# Side-chain replacements in a nanobody against a DUF7508 domain-containing protein

The target, from a Rhodospirillaceae bacterium and possibly one domain of a longer protein, had this sequence: MSIRLDKPWIEFSKQSIDRLTGHLGVYQLANAGKEIIYIGVAGARSRFGLRGELQKWLELDDIATSFFRLEVTMAYKTRHAELLQIFLYDFKRLPLANKNLNVKSMGRLNVG

The starting nanobody (VHH) had this sequence: EVQLVESGGGLVQAGGSLRLSCVASGISISDNALAWYRQPPGNERDWVATIVLSLTAEADSVKGRFTVSRDNAKNTLYLQMNSLEPEDTATYYCWDFDDKIWGQGTLVTVSS

This is the structural model for those sequences.
């Protein structure tokens, strides 16, 4: 069974992203050479699903994203882990933007 | 409420060892992609190690010295740090890629 994400790359633009639905799932960002630079998820904590996640990346404007692709799935935790596992197997590292997270945009600091 | 809480940091002499823990509450982390990052004083947060399912990967600077693991029954992520160097001085954070949440951090200081 192939567990790779084989969907076509879509141009990373406001026009393409605003047309997305707010479904849950997984996504990949790539640079102009179509090298994967981020593997992400839109799960239960993601307001507006995949569209919202990708809109956040549009606002950052601090990485060289040229393309994205996505998969709508309710099994988003499993798929996210699988895609990260495949990348780790292939490259023995995380994608660049997964390594160098922007703390303000990618998560919340617990005060607890 | 969802929280990740790190512990196990402290002052240690160069060459020493520490084991850091990150306990999750309000979520299960057993299928999640998890990581340790660190932020040296005055620097940005850097990736240290990742665990996804059965695969692990470590930054080159810690490879062979640090080991990431988890205990799903305890809902806990670990970082075993051996052969510590002064350059390992940092606040260490756990990160959950799937739920997009950071812990509050635990300080490790390595004295020469």
């Amino acid at each position: 069974m192939s567990i790779r994400l084989d969907k076509p790359w879509i141009e990373f633009s406001k026009q393409s992203i605003d047309r997305l639905t707010g479904h849950l799932g997984v996504y990949q960002l790539a640079n102009a050479g179509k090298e994967i630079i981020y593997i992400g998820v839109a799960g239960a904590r993601s307001r507006f699903g995949l569209r919202g996640e990708l809109q956040k990346w549009l606002e950052l404007d601090d990485i060289a994203t040229s393309f994205f692709r996505l998969e709508v799935t309710m099994a988003y935790k499993t798929r996210h882990a699988e895609l990260l596992q495949i990348f780790l197997y292939d490259f023995k590292r995380l994608p660049l933007a997964n390594k160098n997270l922007n703390v303000k945009s990618m998560g919340r600091l617990n005060v607890g | 409420e969802v929280q990740l809480v790190e512990s196990g940091g402290g002052l240690v002499q160069a060459g020493g060892s520490l084991r850091l823990s990150c306990v999750a509450s309000g979520i299960s982390i057993s299928d999640n992609a998890l990581a340790w990052y660190r932020q040296p004083p005055g620097n940005e947060r850097d990736w240290v190690a990742t665990i996804v399912l059965s695969l692990t990967a470590e930054a080159d600077s810690v490879k062979g010295r640090f080991t990431v693991s988890r205990d799903n029954a305890k809902n806990t992520l670990y970082l075993q740090m051996n052969s510590l160097e002064p350059e390992d001085t940092a606040t260490y954070y756990c990160w959950d890629f799937d739920d997009k949440i950071w812990g509050q951090g635990t300080l490790v200081t390595v004295s020469s």

The site centred on the target's helical stretch from Tyr76 to Tyr89, with Leu94 in a loop and Val41 on a strand. The nanobody met it with CDR2, CDR3 and several framework residues. All structures and outcomes reported here were predicted by a model, and none was measured in an experiment.

Residues are numbered sequentially along each chain, not by an antibody scheme. Each round replaced nanobody residues in the reference, the best design up to that point, which stayed the same unless a change is stated.

## Round 1: aspartate in place of Thr50

Thr50, in CDR2, rested on the target's Leu94. The variant ranked lower. It could not be docked reliably, perhaps because a charge is poorly accommodated beside leucine.

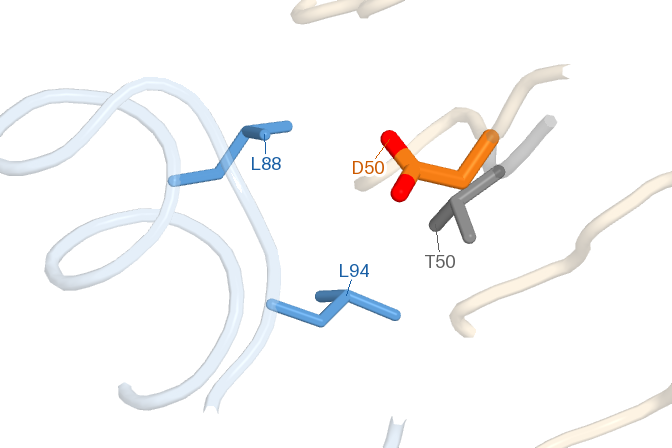
Aspartate in place of Thr50 near Leu88 and Leu94, with the old side chain gray, the new one orange and target residues blue. Dashes in these pictures mark polar contacts in a single prediction; some don't hold up in repeat predictions, and the text doesn't count them.

## Round 2: arginine in place of Thr50, leucine in place of Phe97

Thr50 touched the target's Leu94, while Phe97 in CDR3 lay against Leu84 and Leu94. The pair was predicted to bind worse. Its placement was uncertain, and either the added charge or the missing ring could have disturbed this nonpolar patch.

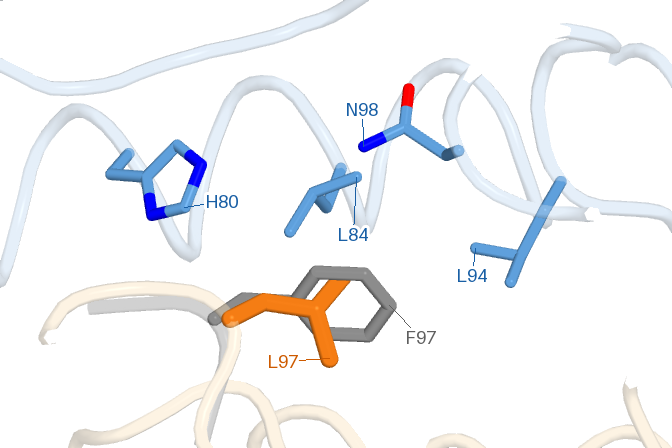
Leucine in place of Phe97, overlaid on the reference pose, near the target's Leu84 and Leu94.

## Round 3: glutamate in place of Asp99

Asp99, in CDR3, formed a salt bridge with the target's Lys77 and a backbone hydrogen bond to its Arg45. The ranking hardly moved. Glutamate formed salt bridges with both, suggesting that either acid suited these basic neighbours.

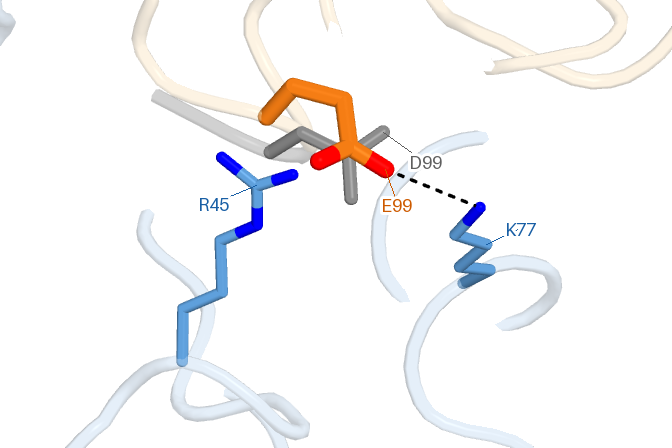
Glutamate in place of Asp99, with the target's Arg45 and Lys77.

## Round 4: tyrosine in place of Asp98

Asp98, in CDR3, leaned on the target's Lys77 and hydrogen-bonded to His80. This replacement came out far ahead in the prediction and became the reference. Tyrosine packed against the target's Val41, Tyr76 and Lys77, probably covering nonpolar surface that aspartate could not. Hydrogen bonds also appeared at the nanobody's Ser28, Tyr37 and Val52, although Asp99 lost its salt bridge and Lys100 its bond to Val41.

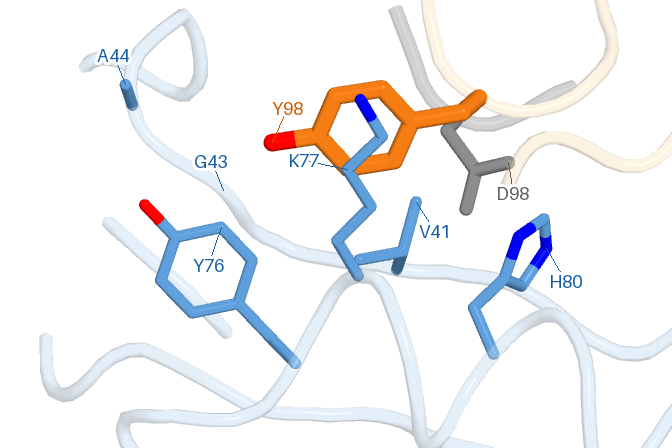
Tyrosine in place of Asp98, among the target's Val41, Tyr76, Lys77 and His80.

## Round 5: methionine in place of Asp31, asparagine in place of Lys100

Asp31, in CDR1, grazed the target's Ala81, and Lys100, in CDR3, paired with its Glu53. The variant ranked far lower. No dependable pose emerged to show which replacement was responsible.

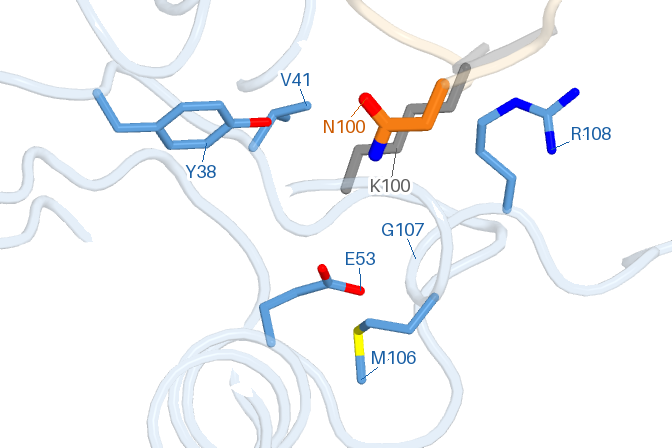
Asparagine in place of Lys100, near the target's Val41, Glu53 and Met106.

## Round 6: tyrosine in place of Ser54, arginine in place of Phe97

Ser54, in CDR2, brushed the target's Gln85, and Phe97 sat on Leu94 and Asn98. Predicted binding was much worse. The complex was not modelled with confidence; a charge among leucines was one plausible cause, and added bulk at 54 another.

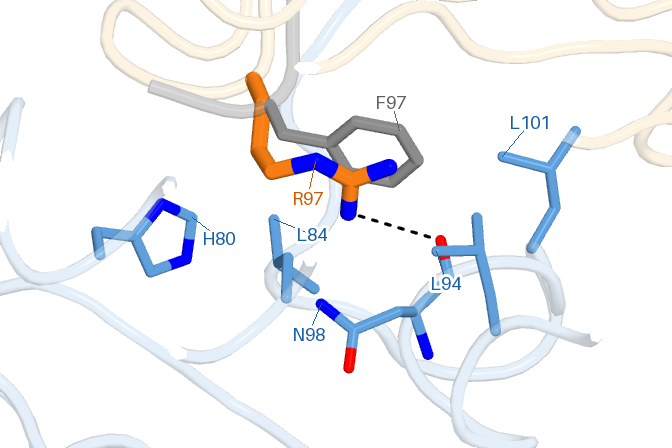
Arginine in place of Phe97, near the target's Leu84, Leu94 and Asn98.

## Round 7: isoleucine in place of Leu55

Leu55, in CDR2, spanned the target's Gln85, Leu88 and Tyr89. The two designs ranked about level. Isoleucine kept Gln85 and Leu88, which suggested that reaching Tyr89 mattered little.

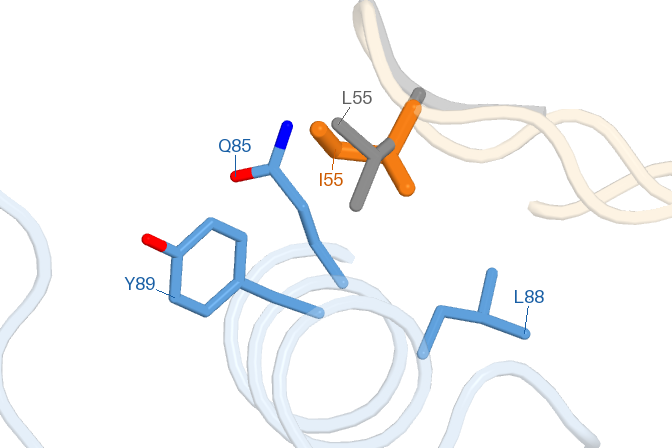
Isoleucine in place of Leu55, beside the target's Gln85, Leu88 and Tyr89.

## Round 8: phenylalanine in place of Leu53, isoleucine in place of Phe97

Leu53, in CDR2, lay on the target's Ala81 and Gln85, and Phe97 on Leu94 and Asn98. Together the replacements were expected to hurt. Phe53 added the target's Glu82, but Ile97 met only Leu84, the pose moved, and the nanobody's Ser28 lost its bond to Lys77. Either new shape may have unseated the nanobody.

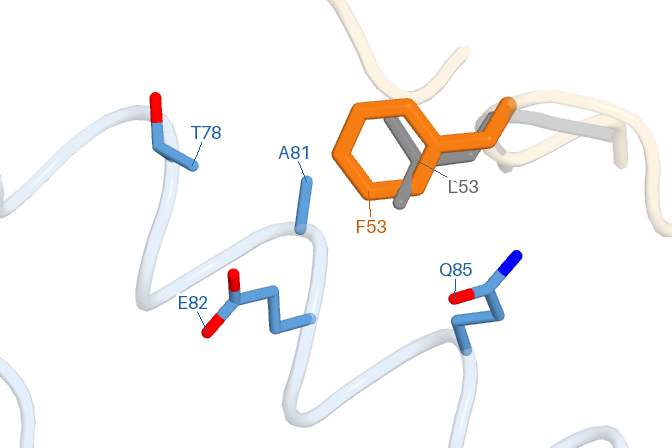
Phenylalanine in place of Leu53, against the target's Ala81, Glu82 and Gln85.

## Round 9: histidine in place of Asn32, leucine in place of Lys100

Asn32, in CDR1, hydrogen-bonded to the target's Lys77, and Lys100 held its salt bridge to Glu53. The variant was predicted to bind better and became the reference. His32 and the nanobody's Asp31 now packed against Lys77, while Leu100 met the target's Met106 and made a main-chain hydrogen bond with Arg108. This packing may have outweighed the lost polar contacts, though neither replacement was tested alone.

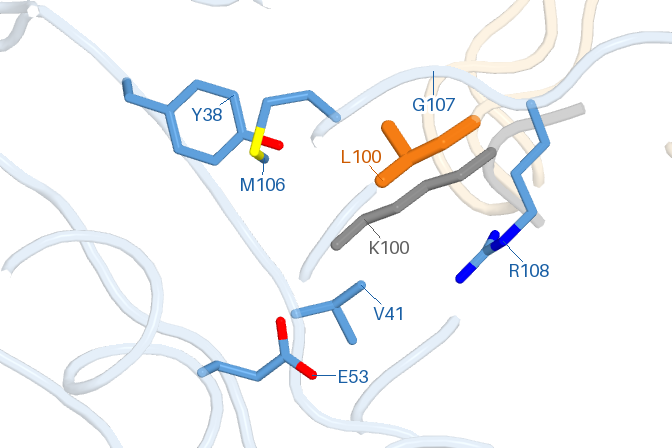
Leucine in place of Lys100, with the target's Glu53, Met106 and Arg108.

## Round 10: phenylalanine in place of Tyr98, lysine in place of Leu100

Tyr98 touched the target's Val41, Tyr76, Lys77 and His80, while Leu100 engaged Met106 and Arg108. The pair came out behind in the prediction. Phe98 kept all but His80, and Lys100 returned to the target's Glu53. The loss could reflect the missing hydroxyl, the departure from Met106, or both.

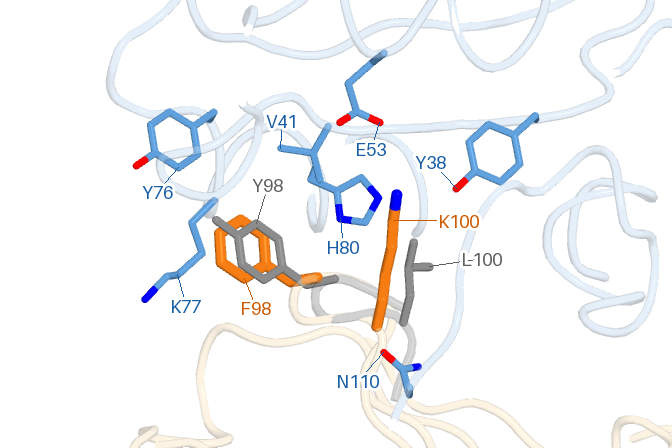
Phenylalanine in place of Tyr98 and lysine in place of Leu100, with the target's Val41, Glu53, Tyr76 and Lys77.

## Round 11: asparagine in place of Val52, serine in place of Phe97

Val52, in CDR2, covered the target's Ala81, Leu84, Gln85 and Leu88, and Phe97 covered Leu84, Leu94 and Asn98. This design ranked far lower. It found no reliable pose, presumably because polar side chains served the leucine patch poorly.

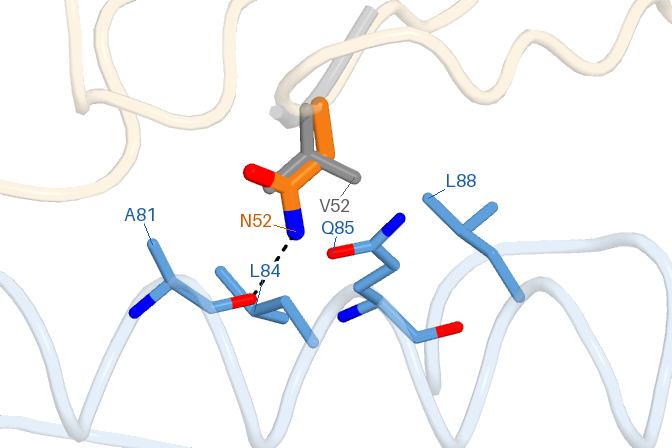
Asparagine in place of Val52, near the target's Ala81, Leu84, Gln85 and Leu88.

## Round 12: isoleucine in place of Leu53, phenylalanine in place of Leu100

Leu53 contacted the target's Ala81, Glu82 and Gln85, and Leu100 its Met106 and Arg108. The prediction put the variant far behind. Ile53 retained only Gln85, and Phe100 kept the main-chain bond but left Met106. Shape, beyond hydrophobicity, apparently mattered at one or both positions.

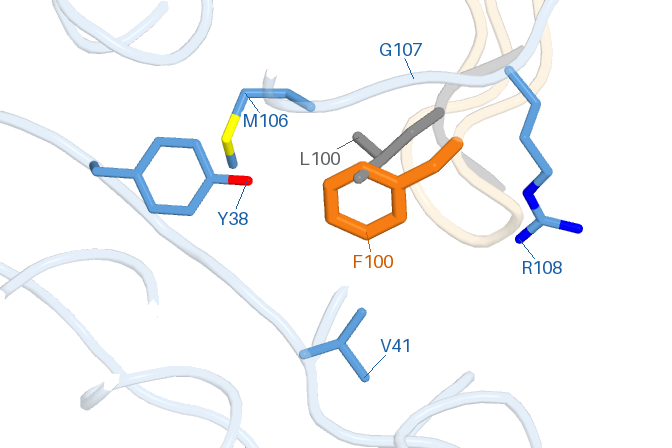
Phenylalanine in place of Leu100, near the target's Met106 and Arg108.

## Round 13: tryptophan in place of Ala33, serine in place of Thr50

Ala33, in CDR1, just reached the target's Leu84, and Thr50 skimmed Leu88 and Leu94. The combination was expected to hurt greatly. Its pose was unresolved; tryptophan may have been too large, though serine could also have contributed.

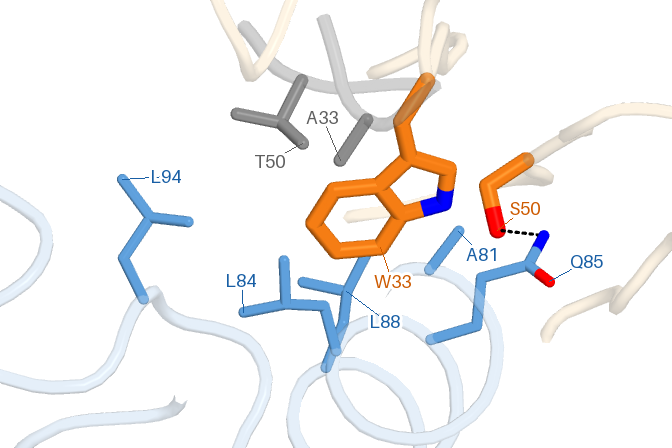
Tryptophan in place of Ala33 and serine in place of Thr50, near the target's Leu84, Leu88 and Leu94.

## Round 14: tyrosine in place of Ala33, glutamate in place of Leu100

Ala33 made only light contact with the target's Leu84, while Leu100 met Met106 and Arg108. The variant was predicted to bind far worse. Tyr33 reached the target's His80 and Leu84, and Glu100 paired with Arg108, but the nanobody's Val52 lost Leu84, Gln85 and Leu88. The ring may have wedged CDR2 off the helix, and giving up Met106 may have added to the cost.

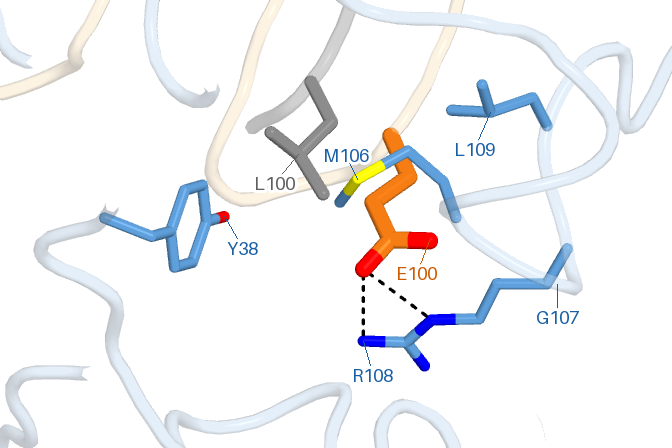
Glutamate in place of Leu100, near the target's Met106 and Arg108.

## Round 15: valine in place of Ala33

Ala33 sat at the edge of the target's Leu84. With this single replacement, the design ranked far lower. Valine packed against the target's Ala81 and Leu84, while the nanobody's Asp31 lost Lys77. As with the aromatic variants, there seemed to be little room for anything beyond alanine.

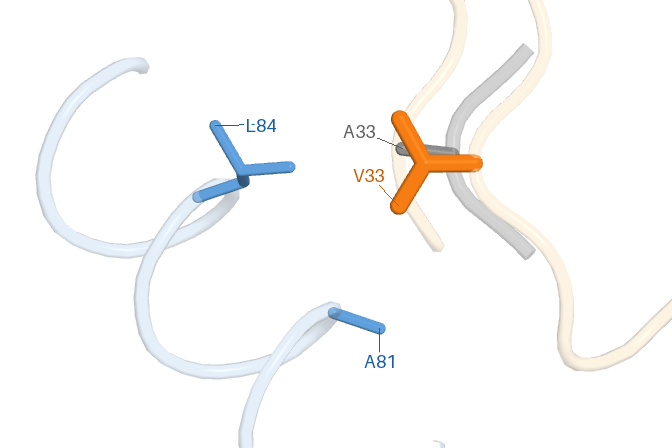
Valine in place of Ala33, against the target's Ala81 and Leu84.

## Round 16: serine in place of Thr56, valine in place of Ala57

In CDR2, Thr56 had no consistent target contact and Ala57 grazed the target's Leu88. The pair came out ahead in the prediction and became the reference. Ser56 stayed clear, whereas Val57 packed against Leu88 and Lys92, making it the likelier, though unproven, contributor. The nanobody's Thr50 also settled on Leu88, while Val52 lost Leu84 and Leu88.

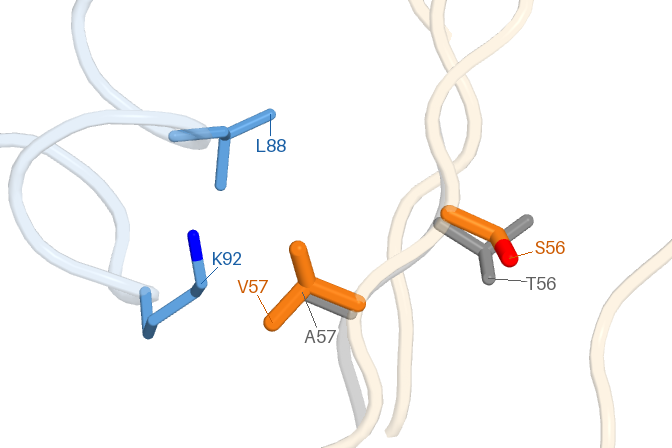
Serine in place of Thr56 and valine in place of Ala57, with the target's Leu88 and Lys92.

## Round 17: aspartate in place of Ser28, glutamine in place of Asp31

In CDR1, Ser28 lacked a lasting target contact and Asp31 leaned on the target's Lys77. Predicted binding was essentially unchanged. Asp28 remained free and Gln31 kept Lys77, so that contact seemed not to require a charge at 31.

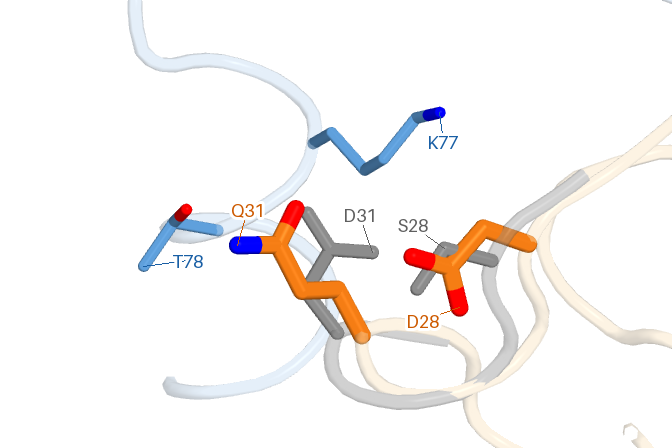
Aspartate in place of Ser28 and glutamine in place of Asp31, near the target's Lys77 and Thr78.

## Round 18: aspartate in place of Ser28, threonine in place of Ser30

Neither CDR1 serine touched the target consistently. The variant ranked alongside the reference. Asp28 brushed the target's Lys77 and Thr30 stayed clear, as befits peripheral positions. New polar contacts at the nanobody's His32 and Asp99 brought no evident gain.

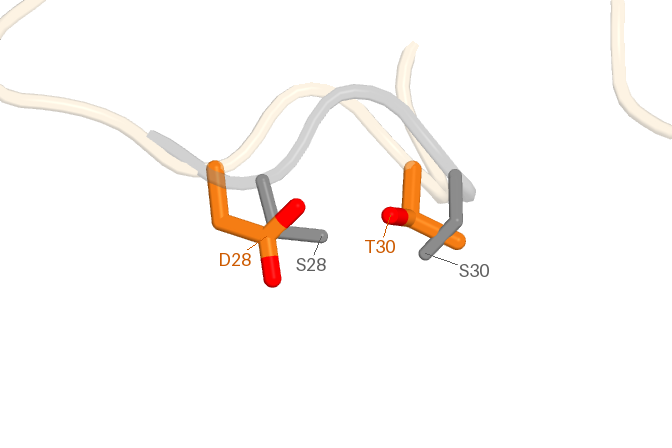
Aspartate in place of Ser28 and threonine in place of Ser30, with no target residue near enough to draw.

## Round 19: arginine in place of Leu55, serine in place of Tyr98

Leu55 lay across the target's Gln85, Leu88 and Tyr89, and Tyr98 across Val41, Tyr76 and Lys77. The variant fell far behind in the prediction. The pose shifted, Arg55 lost Leu88, and Ser98 only skimmed Val41 and His80. Removing the ring probably mattered, given round 4, but arginine may have shared the cost.

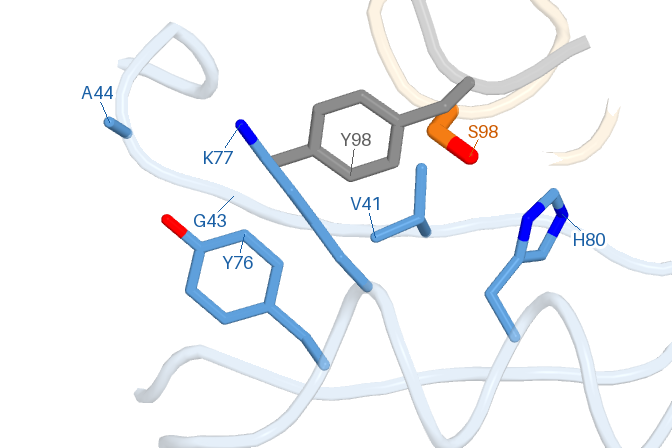
Serine in place of Tyr98, near the target's Val41, Tyr76, Lys77 and His80.

## The final design

The best design, from round 16, carried histidine in place of Asn32, serine in place of Thr56, valine in place of Ala57, tyrosine in place of Asp98 and leucine in place of Lys100. It ranked far higher than the start, with a confidently predicted interface.

Its sequence was: EVQLVESGGGLVQAGGSLRLSCVASGISISDHALAWYRQPPGNERDWVATIVLSLSVEADSVKGRFTVSRDNAKNTLYLQMNSLEPEDTATYYCWDFYDLIWGQGTLVTVSS

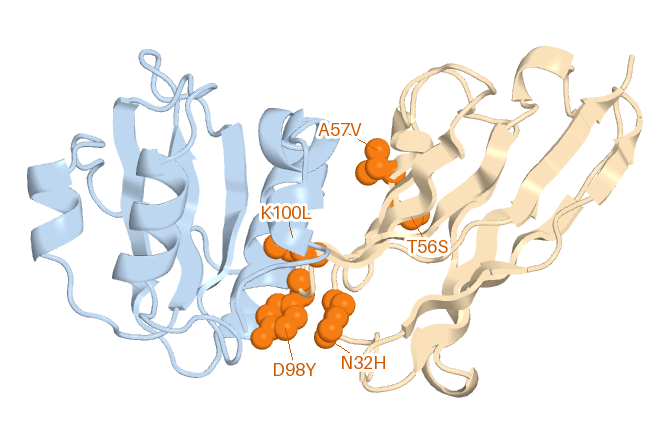
The final complex, with the target pale blue, the nanobody pale orange and the replaced side chains as orange spheres.

## What the target wants from a binder

The predictions favored well-fitted, largely nonpolar packing. The clearest gain was tyrosine at nanobody position 98, against the target's Val41, Tyr76 and Lys77. Along the target's helix from Ala81 to Tyr89, they favored the nanobody's Val52, Leu53, leucine or isoleucine at 55, and Val57, with Thr50 beside Leu88. Phe97 covered the target's Leu84 and Leu94, Leu100 met its Met106, and His32 accompanied a gain near Lys77. Many of these preferences rested on paired replacements. The framework's Tyr37, Trp47 and Trp102 also held the interface but were never varied.

The predictions disfavored enlarging Ala33 or placing a charge at 50, and every variant lacking Phe97 ranked lower. Conservative or polar replacements at 28, 30, 31 and 99 made little difference, and added salt bridges were not expected to make up for lost packing.